Client: My target is a Fis family regulatory protein from Jhaorihella thermophila: MVELPVPPLSERPEDAVWLMEHLFDRLNPRRDRPLKHISRLAEQAVRAHDWPGGGRELRARLSRGLETAQGEMLLPTDLFPERIADGDRILTLAEAREQAERRQIVAALERTGGQIGQAVKLLKVSRTTLWEKMQKLGLSAGADQA

The starting design is a 63-residue minibinder: SIRIYKDDGLTVVEAVDENGNITLFLRQKEDEDIDDFIVDVLTELWNYAYAEVLQKVIEIIEQ

This is the structural model for those sequences.
Amino acid sequence: MVELPVPPLSERPEDAVWLMEHLFDRLNPRRDRPLKHISRLAEQAVRAHDWPGGGRELRARLSRGLETAQGEMLLPTDLFPERIADGDRILTLAEAREQAERRQIVAALERTGGQIGQAVKLLKVSRTTLWEKMQKLGLSAGADQA
Amino acid sequence: SIRIYKDDGLTVVEAVDENGNITLFLRQKEDEDIDDFIVDVLTELWNYAYAEVLQKVIEIIEQ
């Protein structure tokens, strides 16, 4: 007999996306105005979330998002409204850009083991630009690795 | 393990642990929309199986 362990959704992010998509396909048509699809950004948020409540959390967030979503697609804020509402205000475009840039820089540094030369190639920016953005964002790398 | 069967024409899904105990029991209700039942099944089974297995569960329910 072979038994396979089944890890939490946080350790199986593609399964979390799979679950979201399958629940969406069955719940979305019940709306008066069904959405056309799940946005790519919402899929990324699903992959990144820890899912401490498992499938029940995912279903609850999806159901609430479908009740409140507007427009043509499900957005990350439809699933994770607390991530904006926990702040006192709506982010400016500059603030949103900085958050996105931080995320991409961290991902590039992780993928390259902190090698700035490789990270600039992935990010398609100059070395000077990356260094300036890292200083503004409080990030450090490269100095700690040969 | 996951067991799927018909009881009086309605679909039942069970999860059984290593000791033979039924840890999850889902029975389709009369007049329940099959999509609602599948949503419940997927919601409750995520701790028991990977997406590949859950896909097969859906296919069996929809037969």

Where does it sit?

Consultant: Its two helices cover a hydrophobic patch around target Trp18, Leu19 and Leu23, while its acidic side chains pair with target Arg26, Arg30, Arg56 and Arg59. None of these binders has been made or tested, so every structure and binding effect is a prediction.

Client: What does Ile38Tyr/Ala51Ile do, with one replacement in each binder helix?

Consultant: Predicted affinity falls sharply. Ile38 originally rests against target Arg26, while Ala51 fits against target Asp15 and Trp18, with a backbone hydrogen bond to Asp15. The candidate has no reliable pose. Crowding is plausible, but either larger side chain could be responsible.

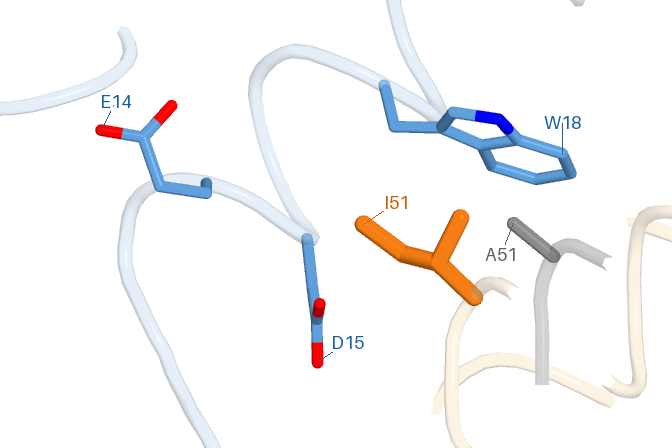
Ala51Ile beside target Glu14, Asp15 and Trp18, with the old side chain gray, the new one orange and target residues blue. Throughout, dashed lines are the polar contacts of just the one model drawn; only those that persist from model to model count as bonds in the text.

Client: And Asp40Glu/Ala49Ser, in the first helix and the following loop?

Consultant: Predicted affinity decreases. Asp40 forms a salt bridge with target Arg59, which the longer glutamate only grazes. Ser49 loses alanine's backbone hydrogen bond to target Arg12 and just brushes target Val6. Either loss could matter.

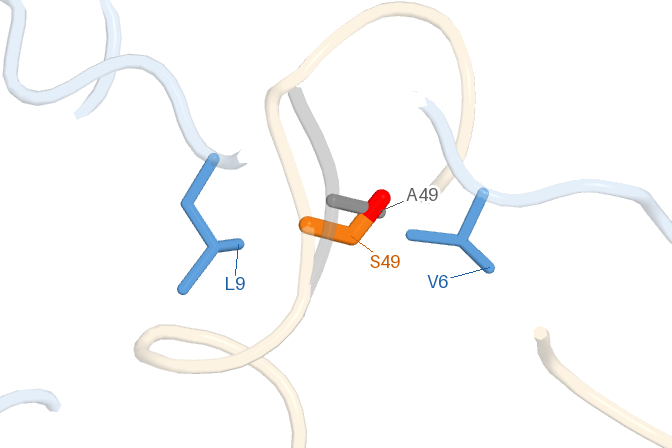
Ala49Ser near target Val6 and Leu9, with the old binder overlaid on the new pose.

Client: How about Asn47Phe/Leu54Val, one in each helix?

Consultant: With that pair, predicted affinity falls. Asn47 hardly reaches the target, whereas Phe47 lies against target Leu9, Gly53 and Gly54. The shorter Val54 still meets target Trp18, but binder Ile58 no longer does. Poorer coverage of that ring may outweigh the new packing.

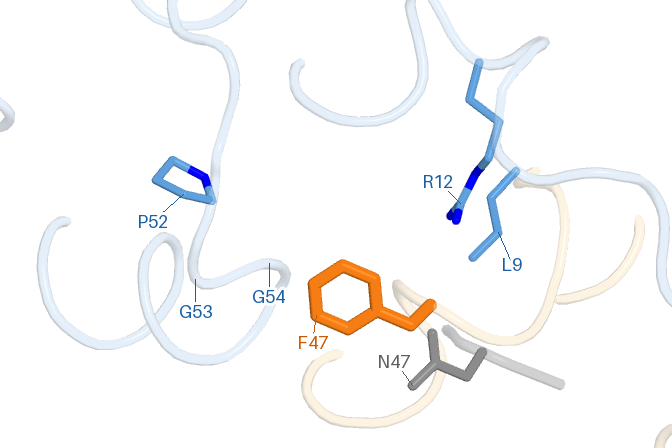
Asn47Phe with target Leu9, Arg12, Gly53 and Gly54.

Client: What happens with Asp35Ile/Leu54Phe, also in the helices?

Consultant: There is a large decrease in predicted affinity, and no dependable pose. Isoleucine cannot keep Asp35's salt bridge to target Arg26, and phenylalanine may fit poorly where Leu54 meets target Trp18.

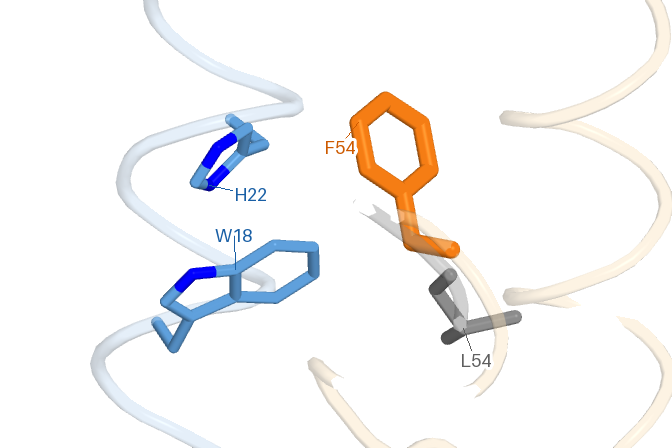
Leu54Phe beside target Trp18 and His22.

Client: And Trp46Phe/Asn47Asp, at the end of the first helix?

Consultant: Predicted affinity rises, and this becomes the parent sequence. Phe46 keeps the backbone hydrogen bond to target Arg12 and the packing against target Leu9, Leu19 and Gly55, trading target Gly54 for Asp15. Asp47 adds a hydrogen bond to the backbone of target Gly55. The smaller ring, the new bond or both may help.

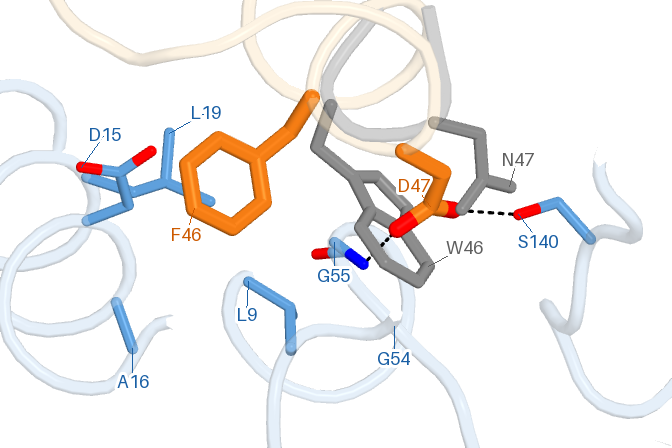
Trp46Phe/Asn47Asp among target Leu9, Asp15, Leu19 and Gly55, with the old binder overlaid on the new pose.

Client: What about Ile2Leu/Glu62Phe, near the binder's two ends?

Consultant: Predicted affinity falls. Ile2 has no lasting contact, and Leu2 merely skims target Met1. Glu62's salt bridge to target Arg26 gives way to a glancing contact from phenylalanine. The two effects cannot be separated.

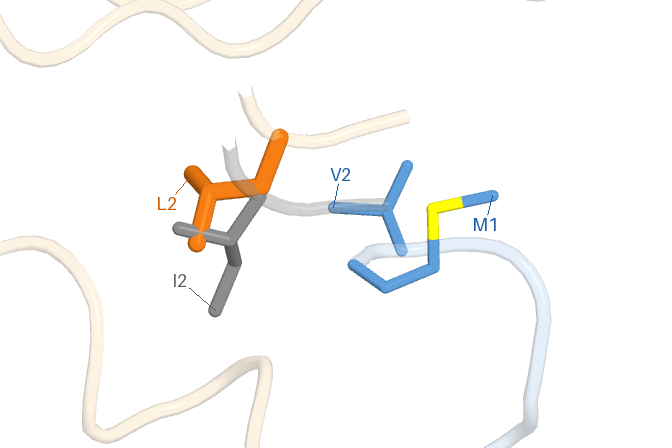
Ile2Leu near target Met1 and Val2.

Client: How does Arg3Phe/Leu42Tyr fare, in the first strand and first helix?

Consultant: Predicted affinity decreases steeply, with no trustworthy pose. Arg3 has no stable target partner in the parent sequence, but Leu42 nestles among target Trp18, Leu19 and Leu23. Tyrosine may be too bulky and polar for that spot.

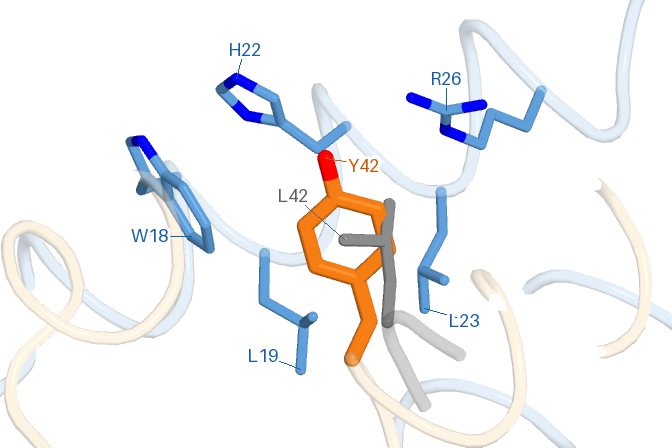
Leu42Tyr among target Trp18, Leu19, His22 and Leu23.

Client: And the loop replacements Glu30Lys/Asp33Glu?

Consultant: Predicted affinity increases, so both enter the parent sequence. Binder position 30 stays off the target, and Glu33 loses aspartate's salt bridge to target Arg30. The gains lie elsewhere: binder Ser1 hydrogen-bonds to target Glu3, while Ile2 pairs backbones with target Leu4 and touches target Val6. The local contacts don't explain why this strand engages.

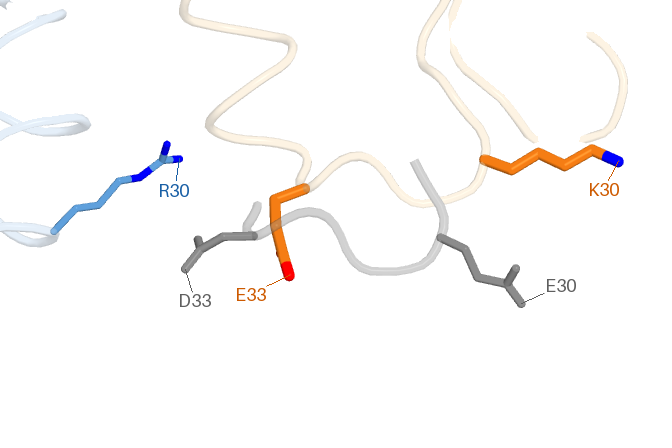
Glu30Lys/Asp33Glu with target Arg30.

Client: What does Ile2Leu/Leu42Ala do?

Consultant: It brings a large fall in predicted affinity, and the pose is uncertain. Alanine probably leaves a gap where Leu42 meets target Trp18, Leu19 and Leu23. Ile2 now contacts target Leu4 and Val6, so its replacement may contribute too.

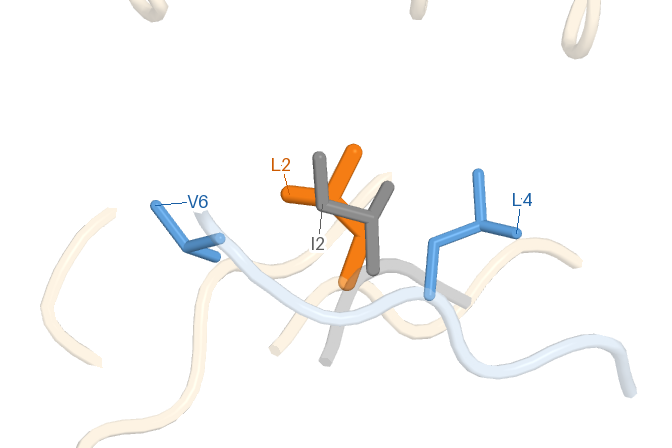
Ile2Leu beside target Leu4 and Val6.

Client: And Gln55Phe/Ile58Met, in the second helix?

Consultant: Predicted affinity falls a long way, and no convincing pose emerges. Both original residues lean on target Trp18, and Gln55 also hydrogen-bonds to target His22. Phenylalanine cannot supply that bond, and flexible methionine may cover the tryptophan less well.

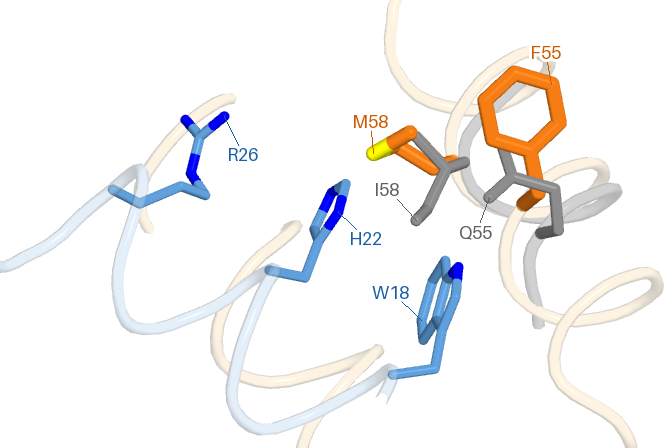
Gln55Phe/Ile58Met with target Trp18, His22 and Arg26.

Client: How about Ile2His/Ala51Gln?

Consultant: Predicted affinity decreases. His2 gives up isoleucine's contacts with target Leu4 and Val6, and its neighbours Ser1 and Arg3 lose contacts with target Glu3. Gln51 still touches target Asp15 and Trp18 but lacks alanine's backbone hydrogen bond. Some new packing elsewhere apparently fails to compensate.

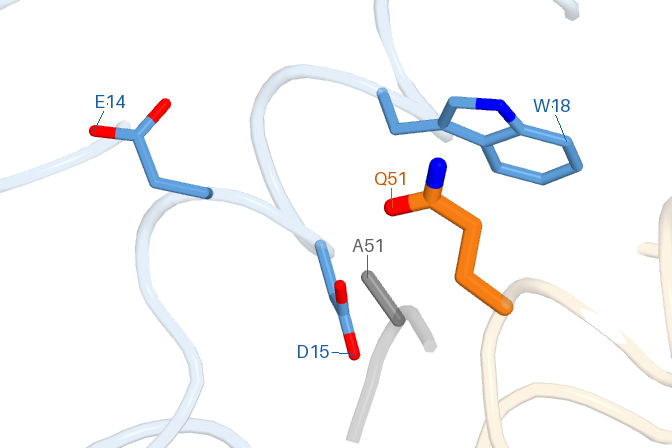
Ala51Gln beside target Glu14, Asp15 and Trp18.

Client: What about Ile38Trp alone, in the first helix?

Consultant: Predicted affinity falls sharply. Tryptophan lies against target Arg26 as isoleucine does, but binder Leu42 loses target Leu19, and binder Ser1 loses target Glu3. The large ring may nudge the binder out of place.

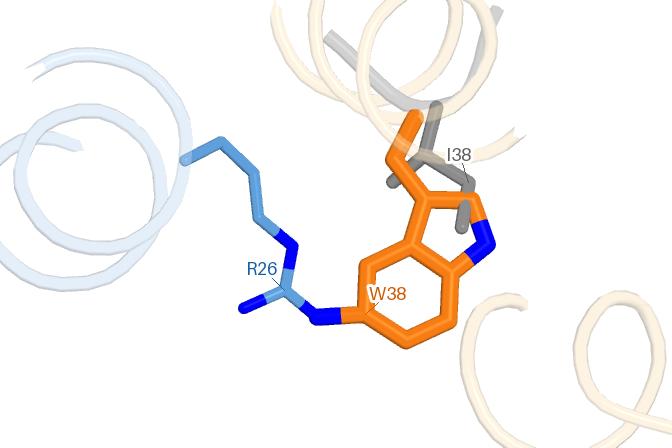
Ile38Trp beside target Arg26.

Client: And Tyr50Pro, in the loop between the helices?

Consultant: Predicted affinity rises, making this the parent sequence. Proline keeps the packing against target Pro7 and Leu9, but loses tyrosine's contact with target Arg12 and its hydrogen bonds to target Pro8 and Ser10. Binder Phe46 gains target Gly54, Leu42 loses target Leu19, and Ala49 swaps its bond to target Arg12 for packing against target Val6. Proline's rigidity may favor a suitable loop shape, though the contacts alone don't explain the gain.

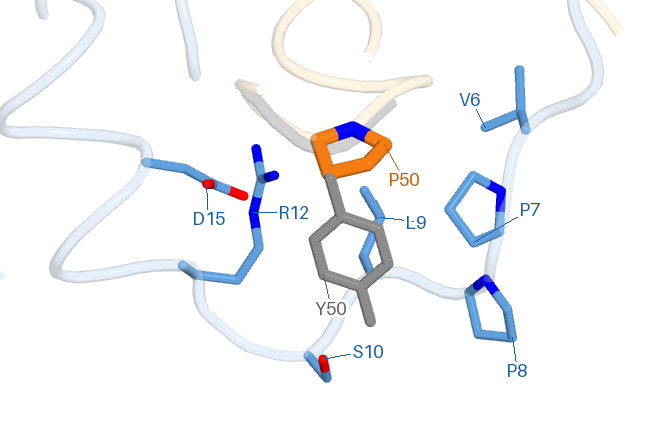
Tyr50Pro with target Pro7, Pro8, Leu9, Ser10 and Arg12.

Client: What does Ala15Leu do, in the second strand?

Consultant: Predicted affinity is essentially unchanged, and the parent sequence stays. Neither side chain holds a contact with the target, and the gains and losses elsewhere seem to balance.

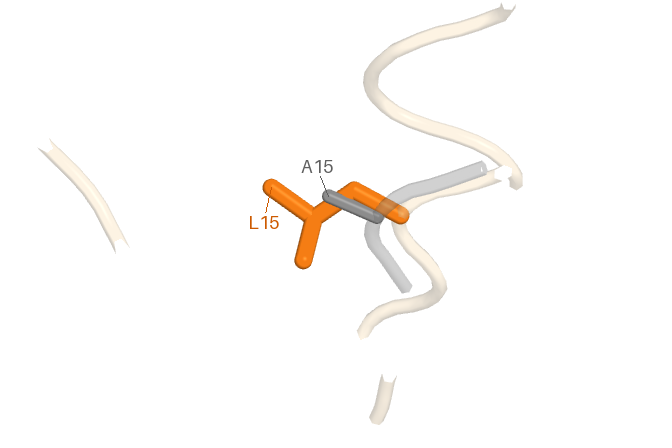
Ala15Leu, with no target residue near enough to draw.

Client: And Phe46Leu, in the first helix?

Consultant: Here predicted affinity decreases. Leucine keeps the backbone hydrogen bond and touches target Leu9, Asp15 and Leu19, but loses the ring's packing against target Arg12, Ala16, Gly54 and Gly55. The pose shifts, and binder Ile2 leaves target Leu4 and Val6. An aromatic ring probably seats the helix better.

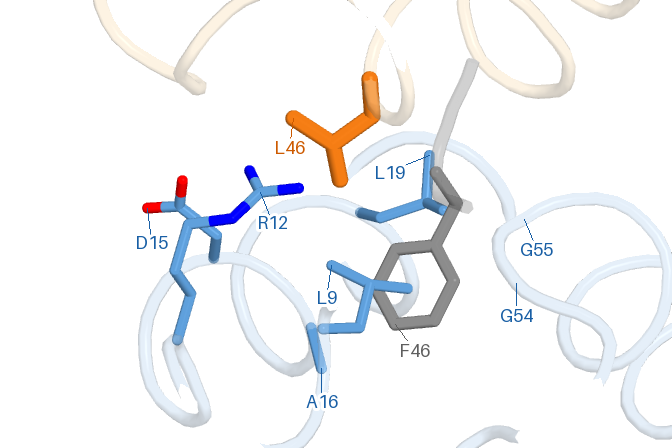
Phe46Leu among target Arg12, Ala16, Leu19, Gly54 and Gly55.

Client: How does Arg3Phe fare by itself?

Consultant: Predicted affinity falls. Arg3 now lies against target Met1 and Glu3, forming a salt bridge with the latter. Phenylalanine keeps the packing without the charge, a likely cost, and binder Phe46, Ala49 and Pro50 also lose some contact.

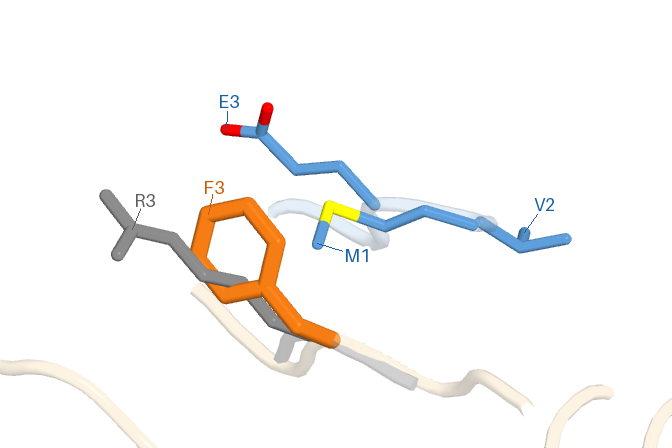
Arg3Phe beside target Met1, Val2 and Glu3.

Client: What about Leu26Phe, in the third strand?

Consultant: Predicted affinity holds about level, so it is not carried forward. Neither residue engages the target, and new contacts elsewhere, including a hydrogen bond from binder Gln55 to target Trp18, bring no clear benefit.

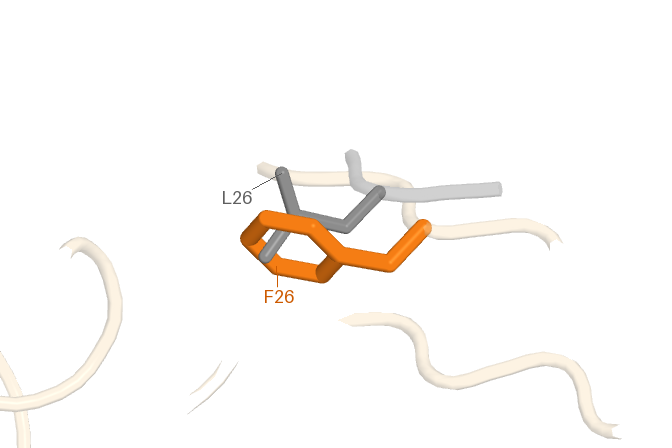
Leu26Phe, with no target residue close enough to show.

Client: And Lys56Gln/Glu62Leu, in the second helix?

Consultant: Predicted affinity hardly moves, and the parent sequence stands. Either residue at 56 only brushes target Leu4. Leu62 loses the salt bridge to target Arg26, which suggests that bridge is dispensable, although restored contacts from binder Leu42 and Ala49 may compensate.

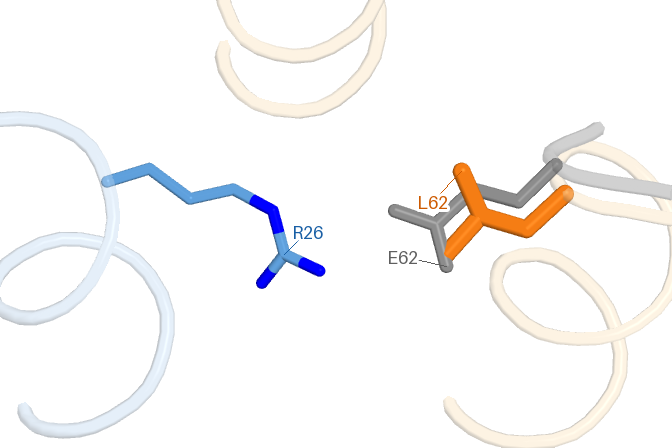
Glu62Leu beside target Arg26.

Client: Which design is best overall?

Consultant: The one carrying Glu30Lys/Asp33Glu/Trp46Phe/Asn47Asp/Tyr50Pro, with a confidently modelled interface and predicted affinity far above the start: SIRIYKDDGLTVVEAVDENGNITLFLRQKKDEEIDDFIVDVLTELFDYAPAEVLQKVIEIIEQ

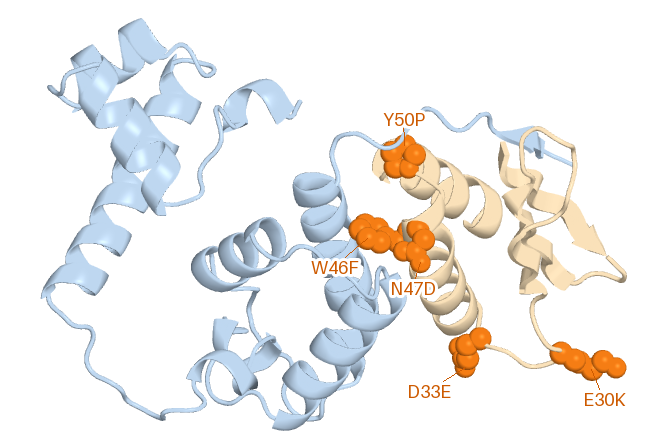
The whole final complex, with the target pale blue, the binder pale orange and side chains that differ from the start as orange spheres.

Client: So what does this target want from a binder?

Consultant: The predictions favor a closely fitted hydrophobic core. Medium aliphatic side chains at binder positions 38, 39, 42, 54 and 58 cover the target helix from Trp18 to Leu27. Phe46 supplies a ring against target Leu19 and Gly55, with Pro50 and a small Ala51 at the turn. Binder Asp47 and Gln55 add hydrogen bonds.

Around that core, the best design keeps acidic residues at 35, 36, 40 and 44 facing the target's arginines. Its first strand pairs with target Val2 and Leu4 through Ile4 and Ile2, while a positive Arg3 meets target Glu3.

The predictions argue against large rings at 38, much larger or smaller residues at 42, bulk at 51, and losing the ring at 46 or the charge at 3. The advice on 42 and 51 is less certain because it rests on paired replacements.